# Minibinder mutations against a predicted transcriptional regulator

Target, a predicted transcriptional regulator: MSQIDYSAIGERLRAYRIGRQLSANQIAKQLGISRAAVYRLERGIVVKLDTLDRLAHLLKVPINSLLGSETEYFDNALGYFERMHQLEAKSTKVVSYFDPFSYLLTSDQYFDYFLKMLEEARPQHFPAEAQVIQKKTLDILYRRKETFTKINFEINSIVSIRQIERFLHIGLVGRLDLPASTRMERALQARREVEHLICQIEQNPHFNIYLVDELLPNLTFQIFYQPTASYVAVSPYRLGELPNIHCGIASVTSSTEAVDMHKHMANELIARSVSGEEARQQILRLLAKL

Starting binder: DEEEFLRKFLFSAGDDGEKSEEGEEVIQQVLRFGRKYLRQFIQEAESKSGKGSKEDLEKELERIKKLFKEFAAHFFRFYAKLKASN

Predicted complex (target, then binder):
């Protein structure tokens, strides 16, 4: 029988609330409790089961997701990235795949590139509420990168050389029907980002690259190693070229079966990868021929 | 031919044209990298019949010229570093 982890309930509560764009005051009003009580709930201080049930309904999640069942679902990037930020803060190691590579490993200029790409990728129906959600999501993404520079957890990244090549050909664009000069500029910026990654292979002792010569899924996955548990996150959200932070369902699970399946898959990929200097040399050779 | 056009384009951008092995390698890299973008520009210019802003096309061409120079300088530094690390 699992022990209830009230701190984890509070963390999920906050992620779900932020994802719904509900303030603590709005939740307090709906529940007939104080705003301070909402913040205490988010820190894991206390509760009646009735309060948790009402929160689950308000946040539109099953109570099992809130109580620490196996799997959390996010129908929005805002709540998902808040959850990623929480998980990163408690992790000693993360094994992950991103296409082409992790946003956390990008240059200081990347956030400005990402803003341009998001405008280019803007959905046809993009009302004021969606614009607010995007802005809040960008704030969380900025904080994640800022936190990463301070925490320095071990980041073990599976990276596909074929998807780096695609990234170099497409460039840092949000749509393909851009003027020739814009596309050319964005291809040069993508090249600079790959060069930045190469510098980190040599200079960042917390970063280990595992370079594979095969195509990987467009979905991302991350395995968070924490002292008491492991978590797996799977996401359709894309922070690379042709980005998407508006559509898709992401999941986070602590299910032993799901965690073990993802660890096995990651280990198989790592086993057929190259790392360190050989990975750096392969990427350099790719850049030289492009 | 296309290579000759691109070489003339690069020289018209103010580059003095270095006649070394490294200079030729930079030129070949510029051709590989930039060829598709110049082709796209030409296709876009040909499809804008009668309504085109000549100023807009000239601005786009000047941006492309600047980017060719920027890429050439960038690749020269990259190639020099790669050669030095061997």
């Amino acid at each position: 029988m699992s022990q209830i982890d009230y701190s984890a309930i509070g963390e999920r509560l906050r992620a779900y609330r932020i994802g719904r764009q509900l303030s603590a005051n709005q939740i307090a009003k709906q529940l007939g409790i104080s705003r301070a009580a909402v913040y205490r709930l988010e820190r894991g201080i206390v509760v009646k089961l009735d309060t948790l049930d009402r929160l689950a309904h308000l946040l539109k999640v099953p109570i099992n997701s809130l109580l620490g069942s196996e799997t959390e679902y996010f129908d929005n990037a805002l709540g998902y990235f808040e959850r990623m930020h929480q998980l990163e803060a408690k992790s000693t190691k993360v094994v992950s795949y991103f296409d082409p590579f992790s946003y956390l490993l990008t240059s200081d200029q990347y956030f400005d590139y990402f803003l341009k790409m998001l405008e280019e990728a803007r959905p046809q129906h993009f009302p004021a509420e969606a614009q607010v959600i995007q802005k809040k999501t960008l704030d969380i993404l900025y904080r994640r990168k800022e936190t990463f520079t301070k925490i320095n957890f071990e980041i073990n990244s599976i990276v596909s050389i074929r998807q780096i090549e695609r990234f170099l050909h497409i460039g840092l664009v949000g749509r393909l029907d851009l003027p020739a000069s814009t596309r050319m500029e964005r291809a040069l910026q993508a090249r600079r980002e790959v060069e930045h990654l190469i510098c980190q292979i040599e200079q960042n002792p917390h970063f280990n690259i595992y370079l594979v010569d095969e195509l990987l899924p467009n979905l991302t996955f991350q395995i968070f190693y924490q002292p008491t548990a492991s978590y797996v996150a799977v996401s359709p959200y894309r922070l690379g070229e042709l980005p998407n932070i508006h559509c898709g369902i992401a999941s986070v699970t602590s299910s032993t079966e799901a965690v073990d399946m993802h660890k096995h898959m990651a280990n198989e990929l790592i086993a057929r990868s190259v790392s360190g200097e050989e990975a750096r040399q392969q990427i350099l050779r790719l850049l030289a021929k492009l | 031919d296309e290579e000759e056009f691109l070489r003339k384009f690069l020289f018209s951008a103010g580059d003095d044209g270095e006649k070394s092995e490294e200079g030729e390698e930079v030129i070949q890299q510029v051709l590989r990298f930039g060829r598709k973008y110049l082709r796209q520009f030409i296709q876009e210019a040909e499809s804008k019949s009668g309504k085109g802003s000549k100023e807009d096309l000239e601005k786009e061409l000047e941006r492309i010229k600047k980017l060719f120079k920027e890429f050439a300088a960038h690749f020269f530094r990259f190639y020099a570093k790669l050669k030095a690390s061997n």

All structures and binding outcomes here are computed, and none comes from a laboratory measurement.

## L82Y

L82Y is predicted to stabilize the complex. On binder helix 3, leucine makes no lasting contact, while tyrosine packs against target L284 and A288. The longer aromatic side chain probably reaches a nonpolar surface that leucine misses. This candidate becomes the reference, the design on which further mutations are made and against which they are compared.

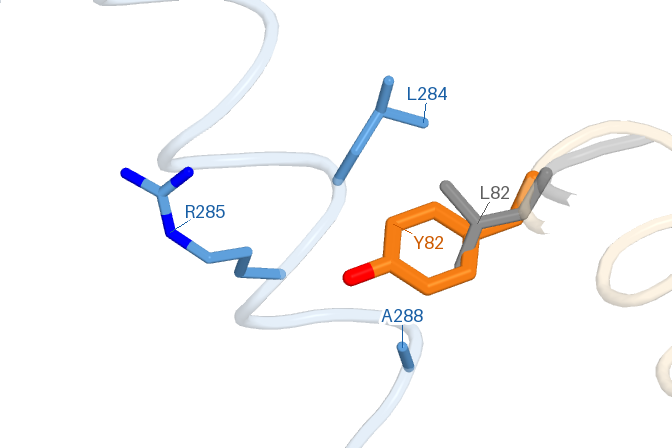
L82Y near target L284, R285 and A288, with the old side chain gray, the new one orange and target residues blue. The close-ups each come from a single predicted structure, whose polar contacts are dashed; the text counts only contacts that most of the models share.

## F75V

F75V is a predicted loss. This helix 3 phenylalanine only grazes target R191, L287 and A288, and valine falls out of contact. Binder E70 also loses its salt bridge to target R192, so the ring may help position its neighbors. The reference keeps F75.

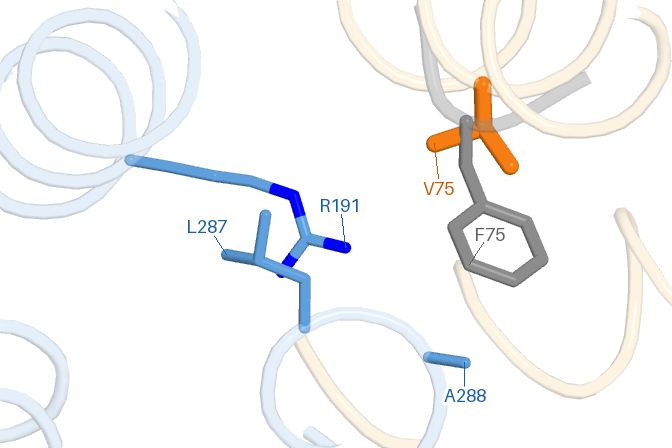
F75V beside target R191, L287 and A288.

## R32Q/Q40L/L67R/F78Y

This combination is predicted to be neutral and is not kept. On binder helix 2, Q32 gives up arginine's hydrogen bond to the target K289 backbone, and L40 loses glutamine's bonds to target L178 and R183. On helix 3, R67 preserves leucine's packing and adds a salt bridge to target E185, while Y78 adds a hydrogen bond to the target L284 backbone. Gains and losses may cancel.

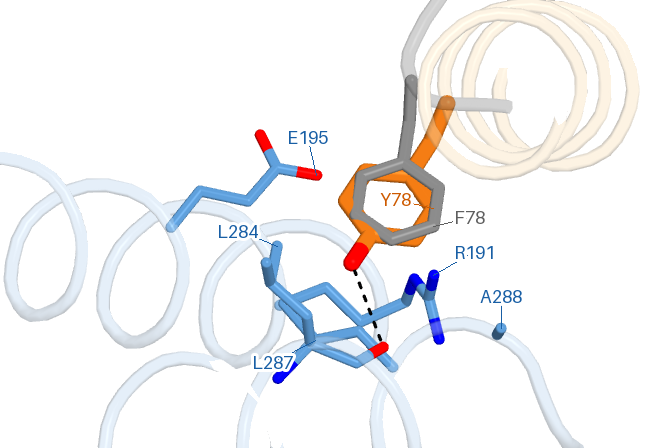
F78Y with target R191, E195, L284, L287 and A288.

## F33H/E60Q/L67N/E70D

Together these mutations are predicted to be deleterious, so the reference stands. H33 leaves the phenylalanine's nonpolar patch, target M184, A187 and L188, for target L290. On helix 3, Q60 loses the hydrogen bonds to target A180 and S181, N67 trades some packing for a backbone hydrogen bond, and the shorter D70 no longer pairs with target R192. Any of these could contribute.

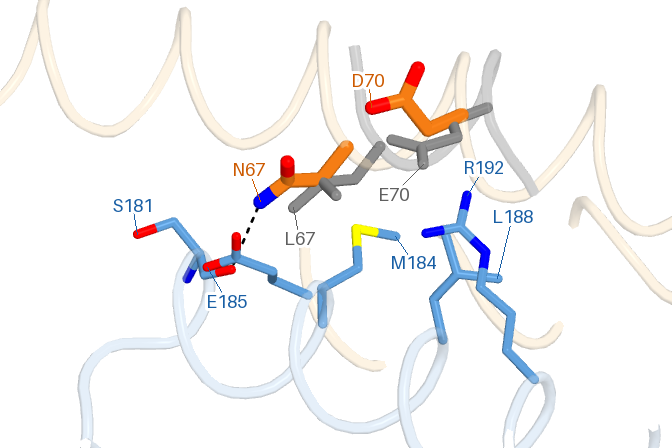
L67N and E70D with target S181, M184, E185, L188 and R192.

## Q29N/Y37F/F41L/E60I

A large predicted loss rules out this helix 2 and helix 3 combination. N29 no longer reaches the target L290 backbone, and I60 cannot make glutamate's hydrogen bonds to target A180 and S181, although binder E44 picks up bonds there. F37 packs as tyrosine does, and L41 touches the target more than phenylalanine does. The lost polar contacts are plausible causes, but none is isolated.

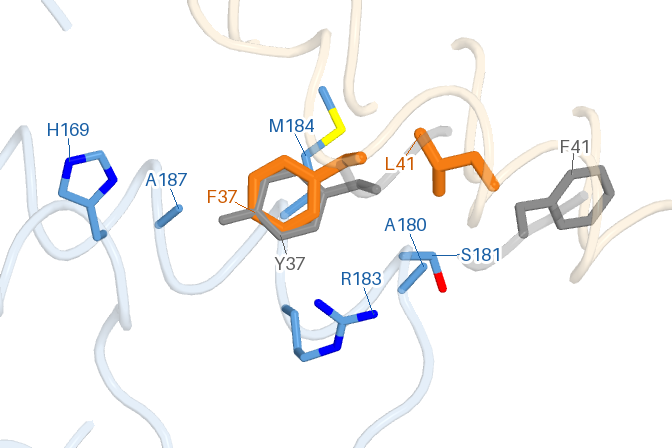
Y37F and F41L with target H169, A180, S181, R183, M184 and A187.

## K8E/Q29N/Q40D/F71M

This candidate is predicted to destabilize the complex and is dropped. Binder position 8, on helix 1, is out of contact either way. N29 again loses the bond to target L290. D40 forms a salt bridge with target R183 but gives up glutamine's contacts with L178 and A180, and M71, on helix 3, packs against target L188 instead of R191. The new charge pair apparently does not cover the losses.

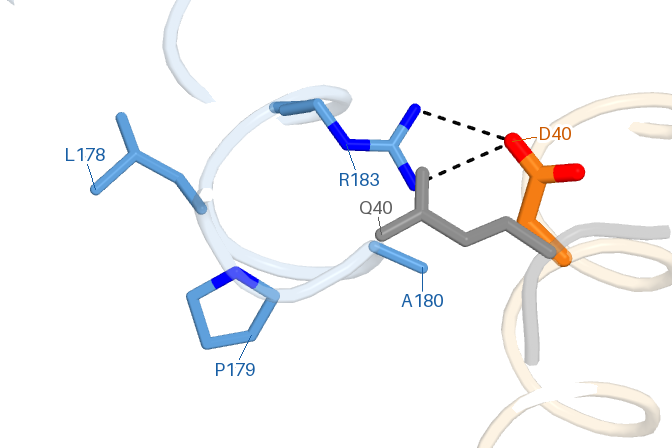
Q40D near target L178, P179, A180 and R183.

## Y37R/F41I/L67A/F78M

The predicted loss here is large, and the reference stays. No reliable bound arrangement emerges, so the new contacts are unknown. In the reference, Y37 and L67 both cover target M184, and F78 rests on target L284, L287 and A288. Replacing three rings and shortening a leucine probably removes too much packing at once.

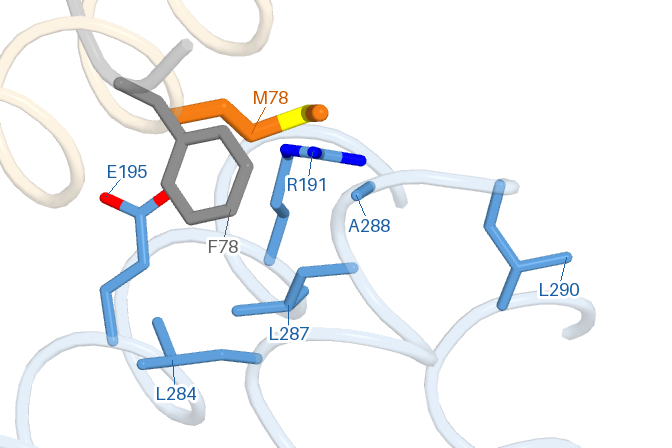
F78M, laid onto the reference's pose, with target R191, E195, L284, L287, A288 and L290.

## S85E

S85E is predicted to be neutral. Serine, near the end of binder helix 3, has no stable target contact. Glutamate forms a salt bridge with target R280 but also sits near the negative target E202, which may offset the attraction. The reference keeps serine.

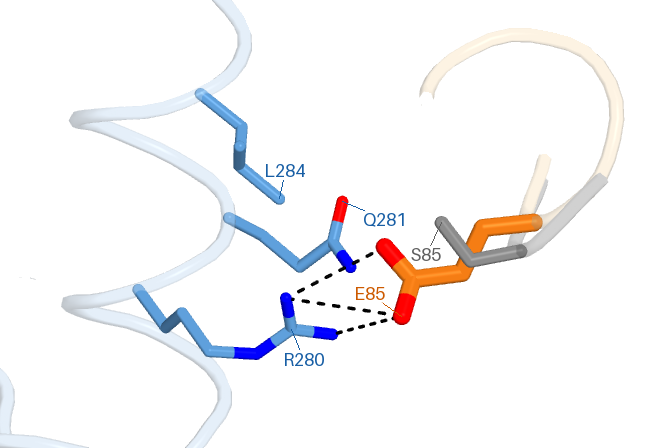
S85E near target R280, Q281 and L284.

## R63N/L67M/F75W/F78L

These helix 3 mutations give a predicted loss and are discarded. N63 lacks arginine's salt bridge to target E185 and its hydrogen bond to S181. M67 lets go of target S181, and L78 retains only target L287 from the phenylalanine's patch. W75, despite its size, still only brushes the target. Thinner contact along the helix is a likely explanation.

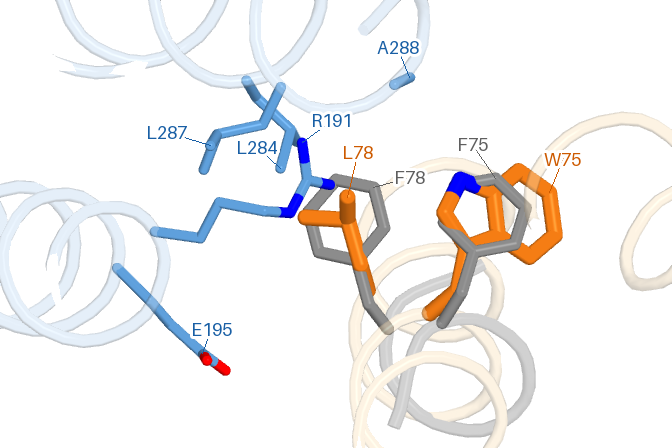
F78L and F75W with target R191, E195, L284, L287 and A288.

## F33L/F71L/Y82I/N86A

This set is predicted to be strongly deleterious and is not carried forward. L33 loses the packing on target M184, A187 and L188, L71 leaves target R191, and I82 keeps target L284 but not A288. At the binder's tail, A86 loses only a glancing contact with target Q281. The three aliphatic replacements seem too small to fill in for the rings, though their separate costs are unknown.

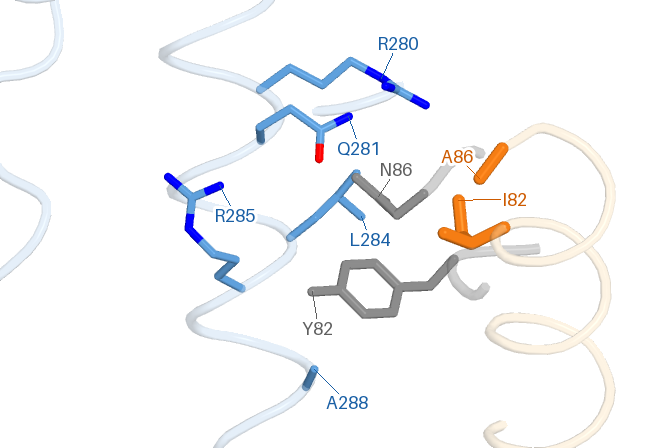
Y82I and N86A with target R280, Q281, L284, R285 and A288.

## F41I

On its own, F41I is predicted to destabilize the complex sharply. Local contacts do not explain this: phenylalanine hardly meets target A180, whereas isoleucine packs on both A180 and S181. Elsewhere on helix 2, binder Q29, F33 and K36 each lose a contact, so the ring may support the binder's own fold or helix placement. Position 41 may therefore contribute to the earlier losses involving F41L and F41I. F41 stays.

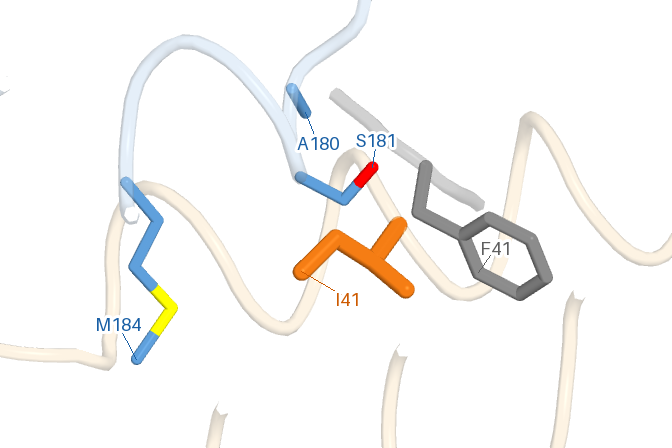
F41I beside target A180, S181 and M184.

## R63Y/I64Q/F68V/H74Y

A large predicted loss leaves the reference unchanged. This helix 3 candidate has no dependable modelled pose, so only the old contacts can guide us. R63 pairs with target E185, I64 and F68 pack on target S181 and M184 respectively, and H74 hydrogen-bonds to target E195. Disturbing charge pairing and nonpolar packing together is probably too much.

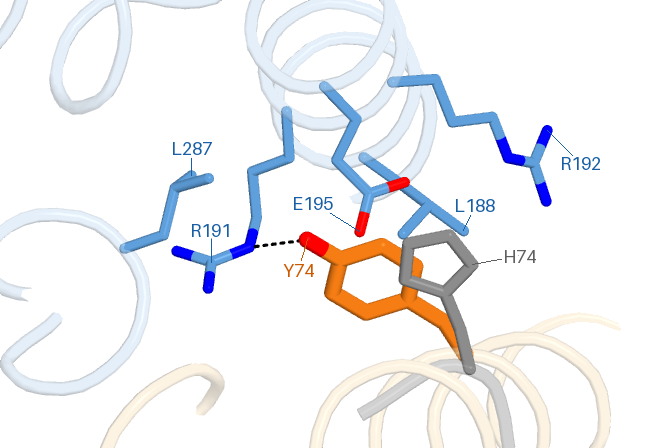
H74Y with target L188, R191, R192, E195 and L287.

## Q29Y

Q29Y is predicted to be deleterious. Like glutamine, tyrosine packs on target L290 and bonds to its backbone, and it adds hydrogen bonds to target R191 and the L287 backbone. However, binder K36, Y37 and E60 lose contacts farther away. The bulky ring may shift the binder, enriching one spot at the expense of others. Q29 stays.

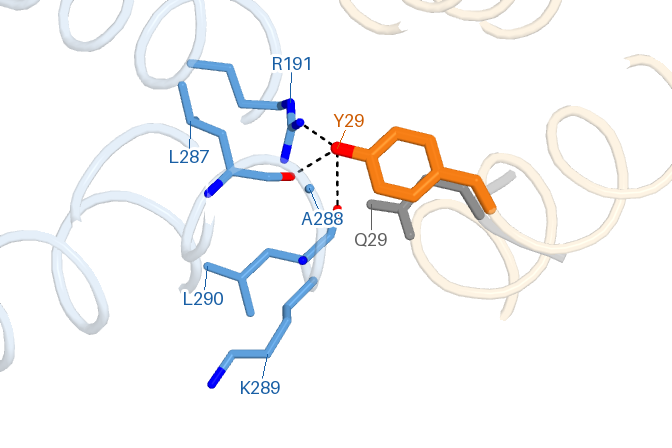
Q29Y with target R191, L287, A288, K289 and L290.

## Q40E/F71M/F78Y/N86Q

No real change is predicted, and the reference is retained. E40 swaps glutamine's contacts for a salt bridge to target R183. The flexible M71 spreads from target R191 onto A187, L188 and L290, while Y78 and Q86 gain hydrogen bonds to target E195 and Q281. Against that, binder F33 slips off target A187 and L188, so the interface seems rearranged more than improved.

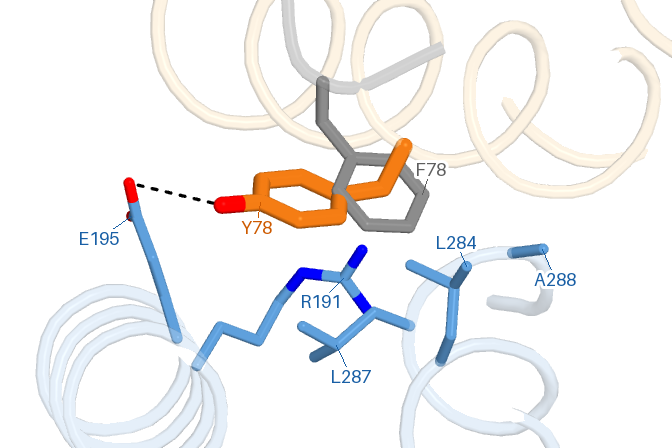
F78Y with target R191, E195, L284, L287 and A288.

## S20E/G23S/I64L/S85E

This candidate is a predicted gain and becomes the reference. Binder loop positions 20 and 23 make no steady target contact before or after. Where isoleucine packs only on target S181, L64 also covers A180 and M184, and E85 again pairs with target R280. Binder F33 trades target A187 and L188 for L290. Since S85E alone is predicted to be neutral, better packing by L64 is a tempting explanation, but the loop mutations or the combination could also be responsible.

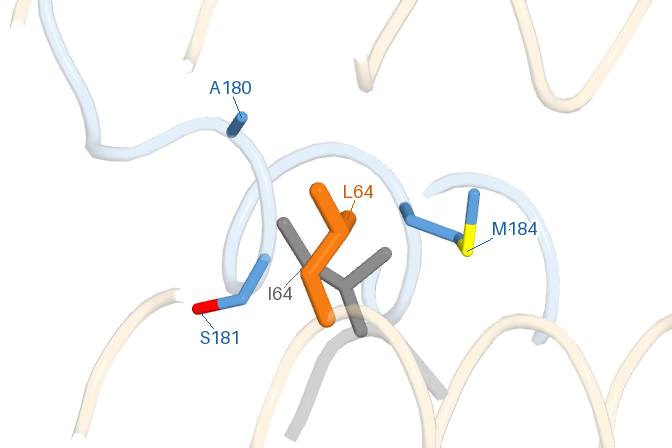
I64L beside target A180, S181 and M184.

## The resulting design

The best design overall carries S20E/G23S/I64L/Y82 substitutions together with S85E, the tyrosine coming from L82Y. It is predicted to bind better than the start, with a confidently modelled interface.

Final binder: DEEEFLRKFLFSAGDDGEKEEESEEVIQQVLRFGRKYLRQFIQEAESKSGKGSKEDLEKELERLKKLFKEFAAHFFRFYAKYKAEN

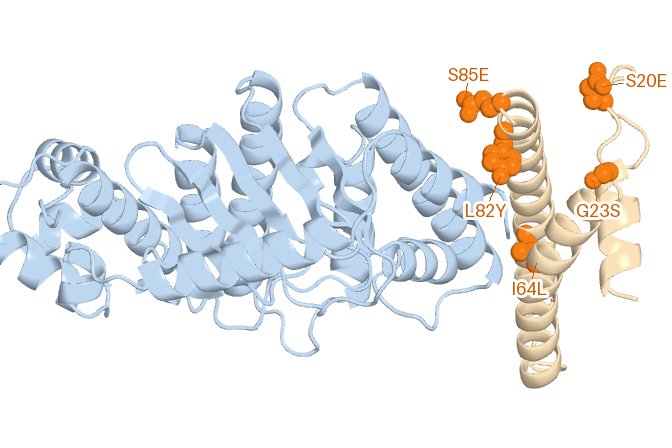
The whole final complex, with the target pale blue, the binder pale orange and side chains that differ from the start as orange spheres.

## What this target wants

The predictions favor broad nonpolar packing from binder helices 2 and 3. F33, Y37, L64, L67 and F68 surround target M184, while F71, F75, F78 and Y82 cover the surface from target L188 and R191 to L284, A288 and L290. Single mutations support aromatic rings at binder positions 41, 75 and 82. Tyrosine at 78 appears tolerable.

Around that packing, the predictions favor polar side chains with enough reach: binder Q29 and Q40 for the target backbone, E60 for S181, R63 for E185, E70 for R192 and H74 for E195. Support for most of these comes from combined mutations, so it is less certain.

The predictions argue against replacing rings with smaller aliphatic side chains, even where they hardly touch the target, against shortening the polar contacts, and against tyrosine at binder position 29. An added salt bridge or hydrogen bond is no assurance of a predicted gain, particularly when contacts elsewhere give way.